# A nanobody against a bacterial plasmid stabilization protein

The starting design is a nanobody (VHH) that sits against a mostly helical face of a bacterial plasmid stabilization protein, using all three CDR loops and part of its framework. All structures and binding changes here are computational predictions, not experimental observations.

Target sequence: MLKIVRPDSYIKRELKFFKKHSELIDQYSKALKLLSINPHHRSLRLHAIKTKQCHSISINMQYRVLLTLRLMNDGKIVLIDIGNHDVYLN

Starting design: DVQLVESGGGLVQAGGSLRLSCAASGFSLSSGIIYWGRQAPGKGREWVSDIFSVIDSIYYASSVKGRFTISRDNAKNTLYLQMNNLKPEDTALYYCVKLISSPSKSAVVWGQGTQVTVSS

Co-folded model of the target and the binder:
């Protein structure tokens, strides 16, 4: 399994997000498990965002929550932010 | 009906050790994400460690890595934080936090905290 890293800044955002979106916790956990196994799995819809070093995945199709990722050569995935896609348009 | 209760805090000299416990009731600690946080006097909250069992992930803040060890006893439904080589800057109120899935209630359960005071 790939190692997913959740730094301090991400954990603060994660807790803030799930205060508002508690219904997505199980889907989030499932998406991160799948991400650790295969980041290119079709259900994740891995996308490069306007920054050259960041990606996002979907938690589910019914709720649009974008998760910004930075992939590392050593098999680590560093989580950066969580929110809807509108947060990342700028 | 859901509750987290921390214990094991106290006064300890620098270089010493403490083991904190976080007992859960009304939900299981065997899955999902559970965290240890701390708040020092006059400072904001800091996330110290967590377990995210679904992705086999354990997190440590850089300030405690190598000194603190998080663990969980599923049979006792209890989270632990073993704190070694304690420093005065580790003085804080330590609390655990759990994310739970609830369609009608807050997803975040907070403990009341246990005070750790490290004297030089």
């Amino acid at each position: 399994m790939l190692k997913i890293v959740r730094p301090d800044s991400y954990i603060k955002r994660e807790l803030k997000f799930f205060k508002k979106h508690s219904e997505l916790i199980d889907q989030y956990s499932k998406a991160l498990k799948l991400l650790s196994i295969n980041p290119h799995h079709r259900s994740l819809r891995l996308h490069a965002i306007k920054t050259k070093q960041c990606h996002s995945i979907s938690i589910n199709m019914q709720y649009r929550v974008l998760l910004t990722l930075r992939l590392m050569n050593d098999g680590k995935i560093v989580l950066i932010d969580i929110g809807n896609h509108d947060v990342y348009l700028n | 009906d859901v509750q987290l209760v921390e214990s094991g805090g106290g006064l300890v000299q620098a270089g010493g050790s403490l083991r904190l416990s976080c007992a859960a009731s009304g939900f299981s600690l065997s899955s999902g994400i559970i965290y240890w946080g701390r708040q020092a006097p006059g400072k904001g909250r800091e996330w110290v460690s967590d377990i995210f069992s679904v992705i086999d992930s354990i997190y440590y803040a850089s300030s405690v890595k190598g000194r603190f060890t998080i663990s969980r006893d599923n049979a006792k439904n209890t989270l632990y934080l073993q704190m070694n080589n304690l420093k005065p800057e580790d003085t804080a109120l330590y609390y655990c936090v759990k994310l739970i899935s609830s369609p009608s209630k807050s997803a975040v359960v907070w403990g009341q905290g246990t005070q750790v005071t490290v004297s030089s």

Residues are numbered sequentially along each chain, not by an antibody scheme.

The binder's Tyr35, Trp47, Tyr59 and Leu99 cover a hydrophobic patch formed by target Ile11, Leu15, Phe18 and Ile25. In CDR2, Phe52, Val54 and Ile55 lie against the surface around target Ser29 and Leu32. Binder Asp50 forms a salt bridge with target Arg6, and binder Tyr35, Tyr59 and Ser101 hydrogen-bond to target Glu14, Asp8 and Asp26, respectively.

Each variant is built on and compared with the current lead, initially this design.

## CDR1 near target Arg6 and Ser29

The first variant combines G32K, I33V and S106Q. Binder Ile33 grazes target Arg6, Glu14 and Tyr28, while Gly32 and Ser106 have no stable partner. For this variant, binding probably deteriorates sharply. No reliable bound structure emerges. Valine may fill the space at position 33 less well, but the three effects cannot be separated.

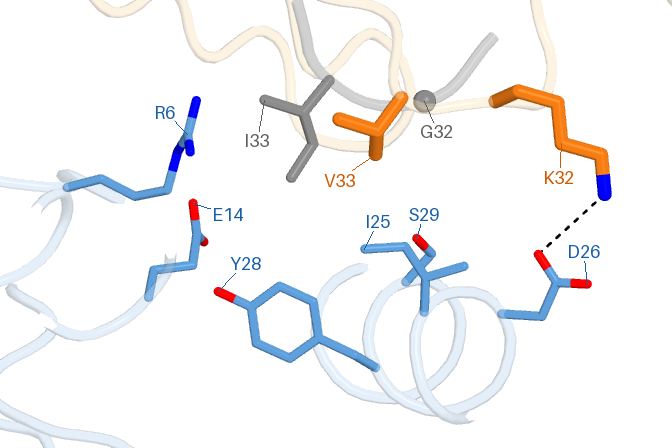
I33V and G32K near target Arg6, Glu14, Tyr28 and Ser29, with old side chains in gray, new ones in orange and target residues in blue. In every panel, a dashed line is a polar contact in that particular model; only those that persist from model to model count as bonds in the text.

Next, G32K and S106Q come with I34Q. None of the three original residues holds a lasting contact with the target. With these substitutions, the binder is expected to bind more tightly, and the variant becomes the current lead. Lys32 just reaches target Ser29 and neither glutamine engages the target, so the contacts do not explain the gain. The result does make I33V the likeliest cause of the previous loss.

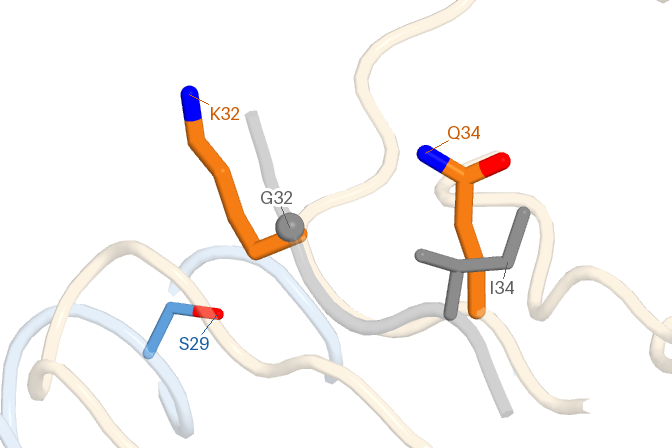
G32K and I34Q, with target Ser29.

K32G and Q34I restore two starting residues, and I33T accompanies them. Binder Lys32 brushes target Ser29, Ile33 lightly meets target Arg6, Glu14 and Tyr28, and Gln34 has no partner. The change is predicted to hurt binding severely, leaving no dependable complex. Both variants that shorten Ile33 fare badly, which suggests that its bulk supports the binding surface despite its faint contacts.

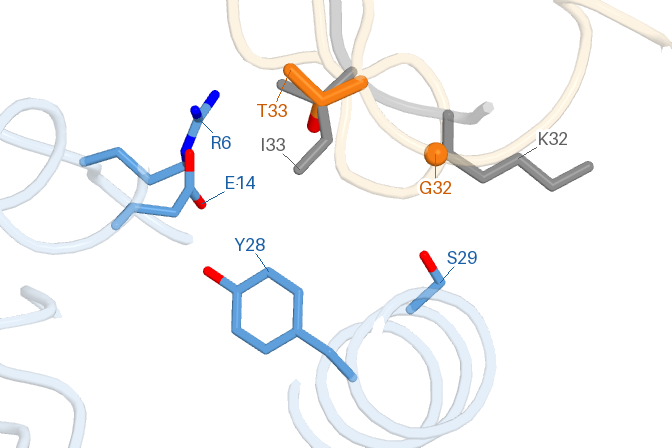
I33T and K32G near target Arg6, Glu14, Tyr28 and Ser29.

## CDR2 and CDR3 around the hydrophobic patch

D56I, V97Q and I100N replace residues that only skim target Met1, Leu15 and Ile25, respectively. Together they greatly weaken modelled binding, and the lead stands. The new side chains cannot be placed with confidence. Two polar amides beside a hydrophobic patch may be costly to strip of water, although D56I could also contribute.

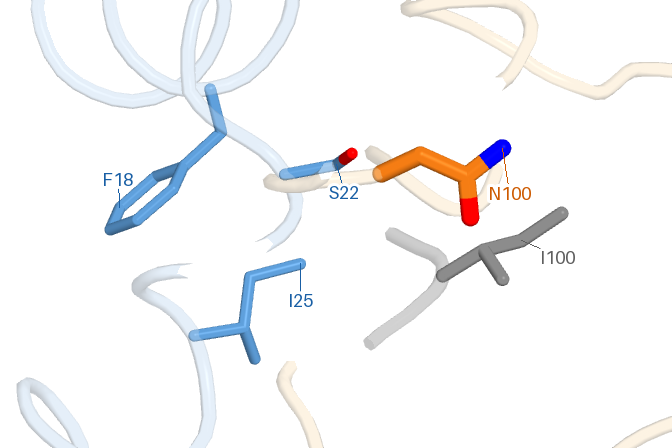
I100N overlaid on the lead's bound position, with target Phe18, Ser22 and Ile25.

V108D changes a CDR3 valine that rests against target Phe18 and Lys19. For this variant, binding probably deteriorates a great deal, and no clear binding mode remains. Aspartate might seem a good partner for the lysine, but losing nonpolar contact and putting a charge against the phenyl ring likely cost more than that pairing could return.

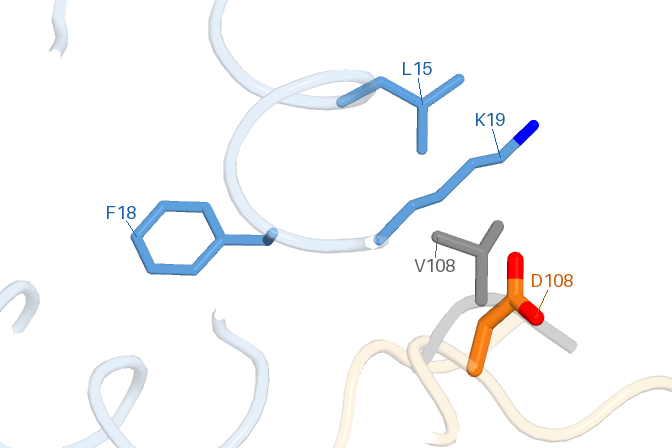
V108D beside target Leu15, Phe18 and Lys19.

## The surface facing target Arg6 and Glu14

D50Y is paired with I100N. Binder Asp50 makes the salt bridge to target Arg6, and Ile100 grazes target Ile25. With this pair, the binder is expected to bind far less tightly. Its placement becomes uncertain. A bulky, neutral tyrosine cannot keep the salt bridge, which is a plausible cause, but I100N now appears in two poor variants and may share the blame.

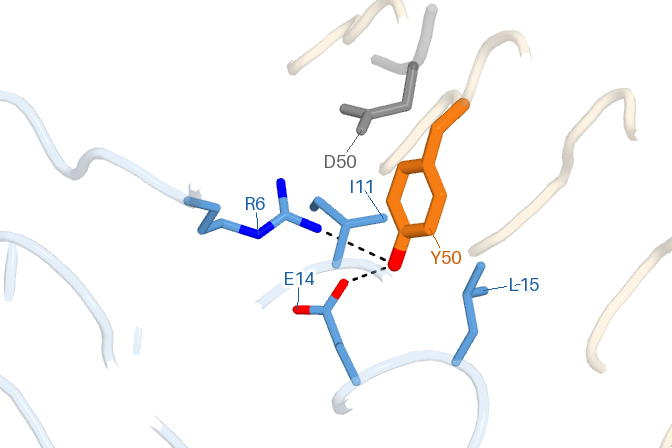
D50Y among target Arg6, Ile11, Glu14 and Leu15.

Y35N replaces the tyrosine that lies on target Ile11 and Leu15 and hydrogen-bonds to Glu14. The change is predicted to hurt binding badly, with no trustworthy structure to inspect. Asparagine can form hydrogen bonds, but it is probably too short to reach the glutamate and too polar to replace the ring.

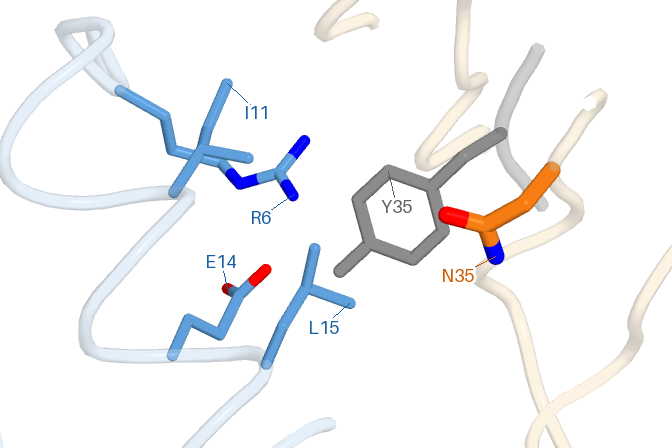
Y35N with target Arg6, Ile11, Glu14 and Leu15.

F52R exchanges a ring that sits against target Arg6, Tyr28, Ser29 and Leu32. This aromatic-to-cationic substitution strongly weakens computed binding. The model finds no convincing complex, possibly because the new charge would sit close to that of target Arg6.

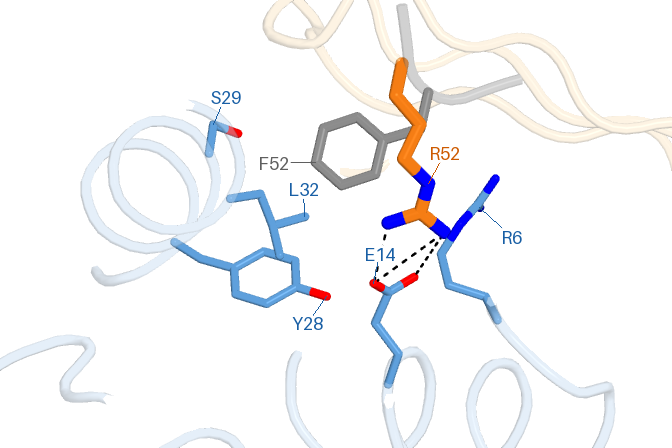
F52R near target Arg6, Tyr28, Ser29 and Leu32.

Y35F and L99F come together. Binder Tyr35 bonds to target Glu14 and covers Ile11 and Leu15, while binder Leu99 meets target Leu15, Phe18 and Ile25. For this variant, binding probably deteriorates, though less drastically than with Y35N.

Phe99 keeps the leucine's partners, but Phe35 retains only target Leu15, and binder Asp50 now lies close to the like-charged target Glu14. The tyrosine hydroxyl may therefore help to satisfy that glutamate in an acidic neighbourhood. A cost from the larger ring at position 99 remains possible.

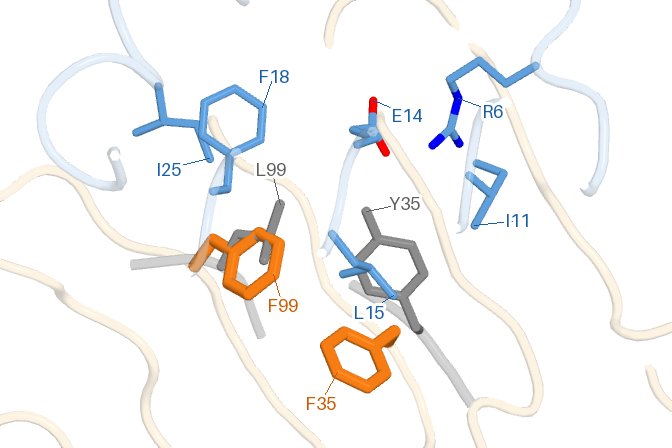
L99F and Y35F with target Ile11, Glu14, Leu15, Phe18 and Ile25.

F52W enlarges the ring that contacts target Arg6, Tyr28, Ser29 and Leu32. With F52W, the binder is expected to bind much less tightly, so the lead is unchanged. No bound arrangement is well supported. Since aromatic character is preserved, a lack of room for the indole is the simplest reading.

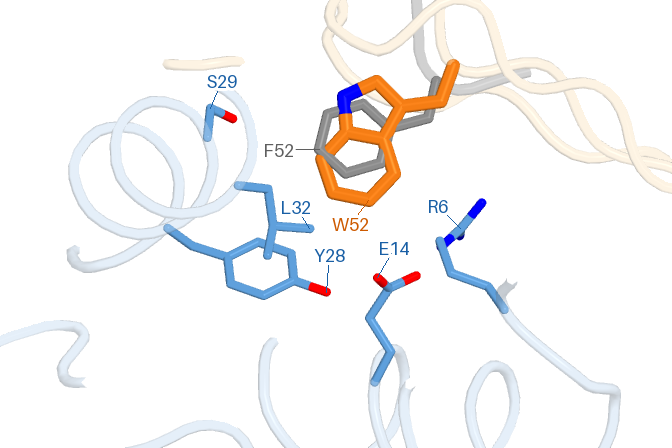
F52W beside target Arg6, Tyr28, Ser29 and Leu32.

F52N replaces the same ring with a small amide, while S104T alters a CDR3 serine that brushes target Ser22. The change is predicted to help binding, and both substitutions enter the current lead.

Asn52 only skims target Arg6 and Leu32, Thr104 has no stable contact, and binder Ala107 leaves target Ser22. However, binder Gln106 gains contact with target Glu23 and hydrogen bonds to the backbone of target Glu23 and Ile25. A smaller residue at 52 may let the binder settle differently, or Thr104 may reshape CDR3. Either way, the benefit seems to arise away from the substituted side chains.

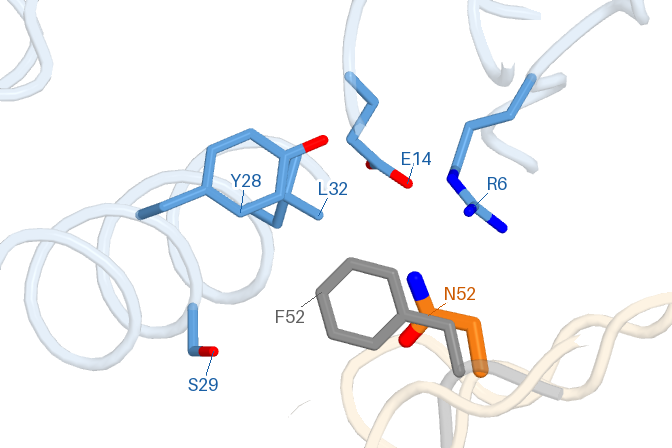
F52N with target Arg6, Tyr28, Ser29 and Leu32.

## The centre of the interface, from target Arg6 to Phe18

N52S and L99I follow. Binder Asn52 lightly meets target Arg6 and Leu32, and Leu99 now rests on target Phe18 and Ile25. These chemically modest substitutions greatly weaken predicted binding and leave the complex poorly defined. Isoleucine branches nearer the backbone than leucine and may fit the patch badly, though the serine could also be responsible.

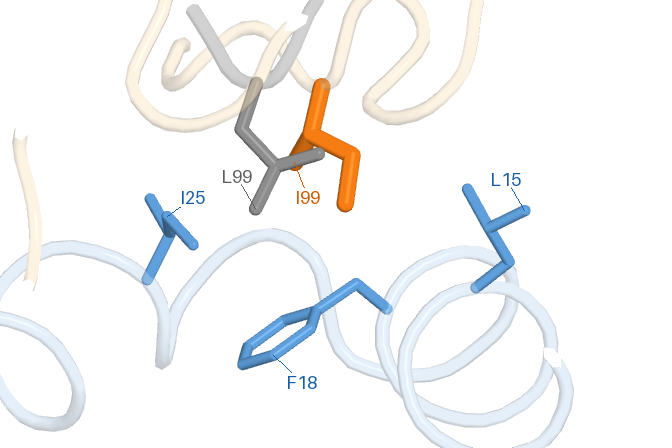
L99I beside target Leu15, Phe18 and Ile25.

D50E adds one methylene to the side chain that pairs with target Arg6. For this variant, binding probably deteriorates steeply, and no reliable contacts can be assigned. Because the charge is unchanged, the salt bridge appears to depend on reach and geometry. A longer side chain might also bring its carboxylate nearer target Glu14.

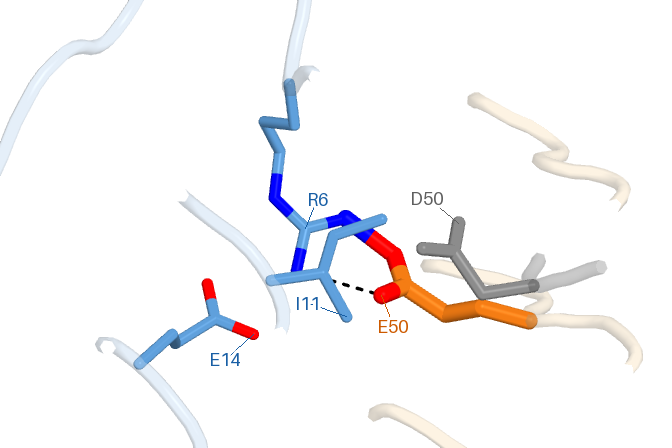
D50E with target Arg6, Ile11 and Glu14.

Y35T and V108S introduce two small hydroxyl-bearing residues. Binder Tyr35 engages target Ile11, Glu14 and Leu15, and Val108 lies on target Phe18. With this pair, the binder is expected to bind far less tightly. It has no well-defined position, plausibly because both substitutions take nonpolar cover from the patch, as Y35N and V108D do separately.

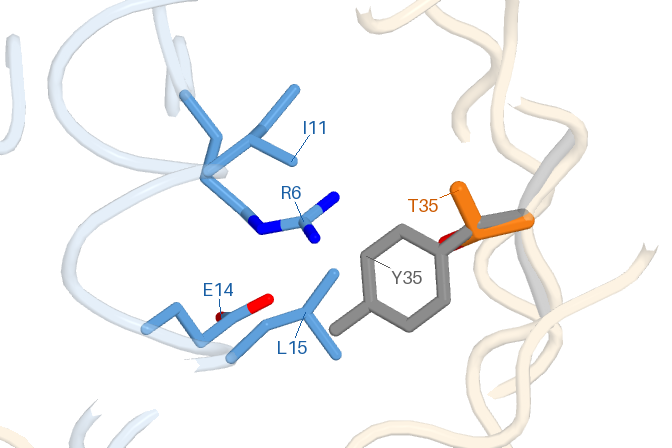
Y35T overlaid on the lead's bound position, with target Arg6, Ile11, Glu14 and Leu15.

## The loops along target Ser22 to Leu32

N52Q comes with Q106M. Binder Asn52 grazes target Arg6 and Leu32. Binder Gln106 lies along target Glu23, Ile25 and Asp26, hydrogen-bonding to their backbone, and its own backbone bonds to target Ser22. The change is predicted to hurt binding severely, with no credible complex. Methionine cannot reproduce the amide's hydrogen bonds, a likely cost, although the longer residue at 52 may also matter.

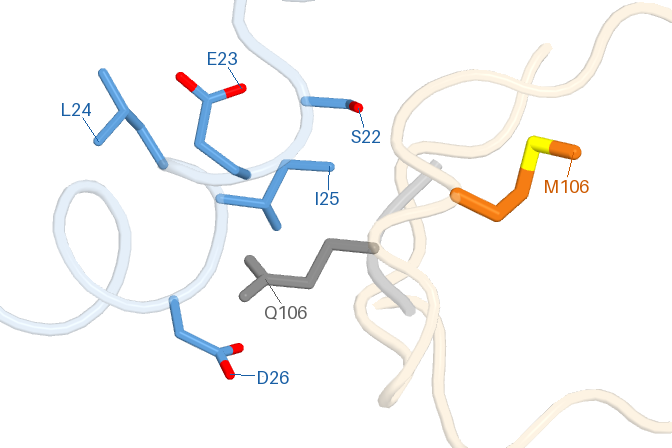
Q106M overlaid on the lead's bound position, with target Ser22 through Asp26.

N52R is combined with L99I, replacing the asparagine near target Arg6 and Leu32 and the leucine on target Phe18 and Ile25. The pair strongly weakens modelled binding, and the lead stays. New contacts cannot be read reliably. Arginine at 52 is already unfavourable alone in an earlier lead, perhaps through repulsion from target Arg6, so this variant says little about L99I.

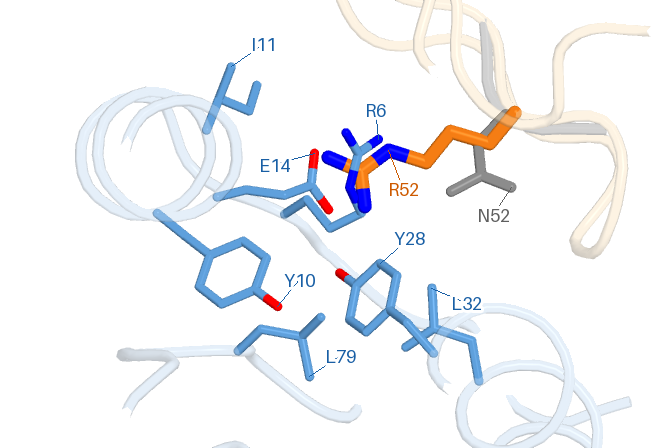
N52R overlaid on the lead's bound position, with target Arg6, Glu14, Tyr28 and Leu32.

S28T adds a methyl group to a CDR1 residue that has no lasting contact with the target. For this variant, binding probably improves, and it becomes the current lead. Thr28 also stays off the target, but binder Lys32 gains target Ile25, binder Ile33 shifts from target Tyr28 to Arg6, and binder Tyr59 loses its hydrogen bond to target Asp8. The effect looks indirect, perhaps a small adjustment of CDR1.

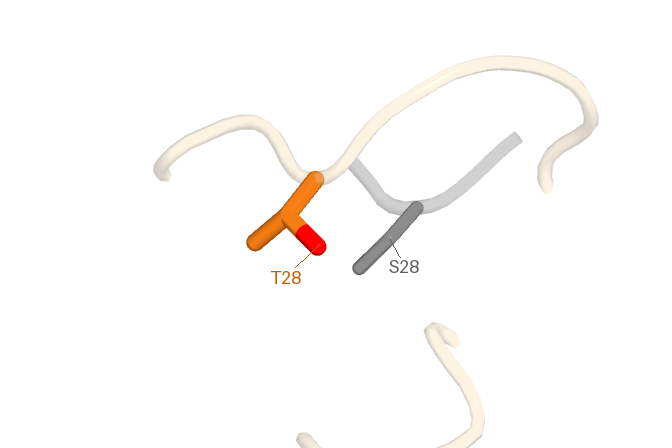
S28T, with no target residue close enough to draw.

## The whole interface

The S28T variant is the best design overall, carrying S28T, G32K, I34Q, F52N, S104T and S106Q. It is predicted to bind far better than the starting design, with moderate confidence in the modelled interface.

Final design: DVQLVESGGGLVQAGGSLRLSCAASGFTLSSKIQYWGRQAPGKGREWVSDINSVIDSIYYASSVKGRFTISRDNAKNTLYLQMNNLKPEDTALYYCVKLISSPTKQAVVWGQGTQVTVSS

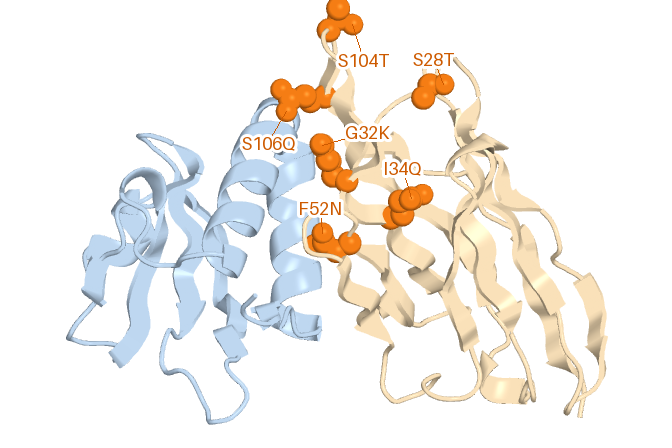
The final complex, with the target in pale blue, the binder in pale orange and side chains that differ from the start as orange spheres.

The predictions favor nonpolar cover over target Ile11, Leu15, Phe18 and Ile25, supplied by binder Tyr35, Trp47, Tyr59, Leu99 and Val108. They also favor precisely placed polar groups on the binder: a tyrosine hydroxyl at 35 for target Glu14, aspartate at 50 for target Arg6, and probably glutamine at 106 for the target backbone from Glu23 to Asp26. Binder position 52 accepts phenylalanine, and asparagine appears in the best designs. Threonine is preferred to serine at 28. Ile33 and Leu99 seem worth keeping, though neither is changed alone.

The predictions argue against arginine or tryptophan at binder position 52, glutamate at 50, aspartate at 108 and small polar residues at 35. On this surface, keeping a residue's chemical class is not enough, because length and shape appear to matter too.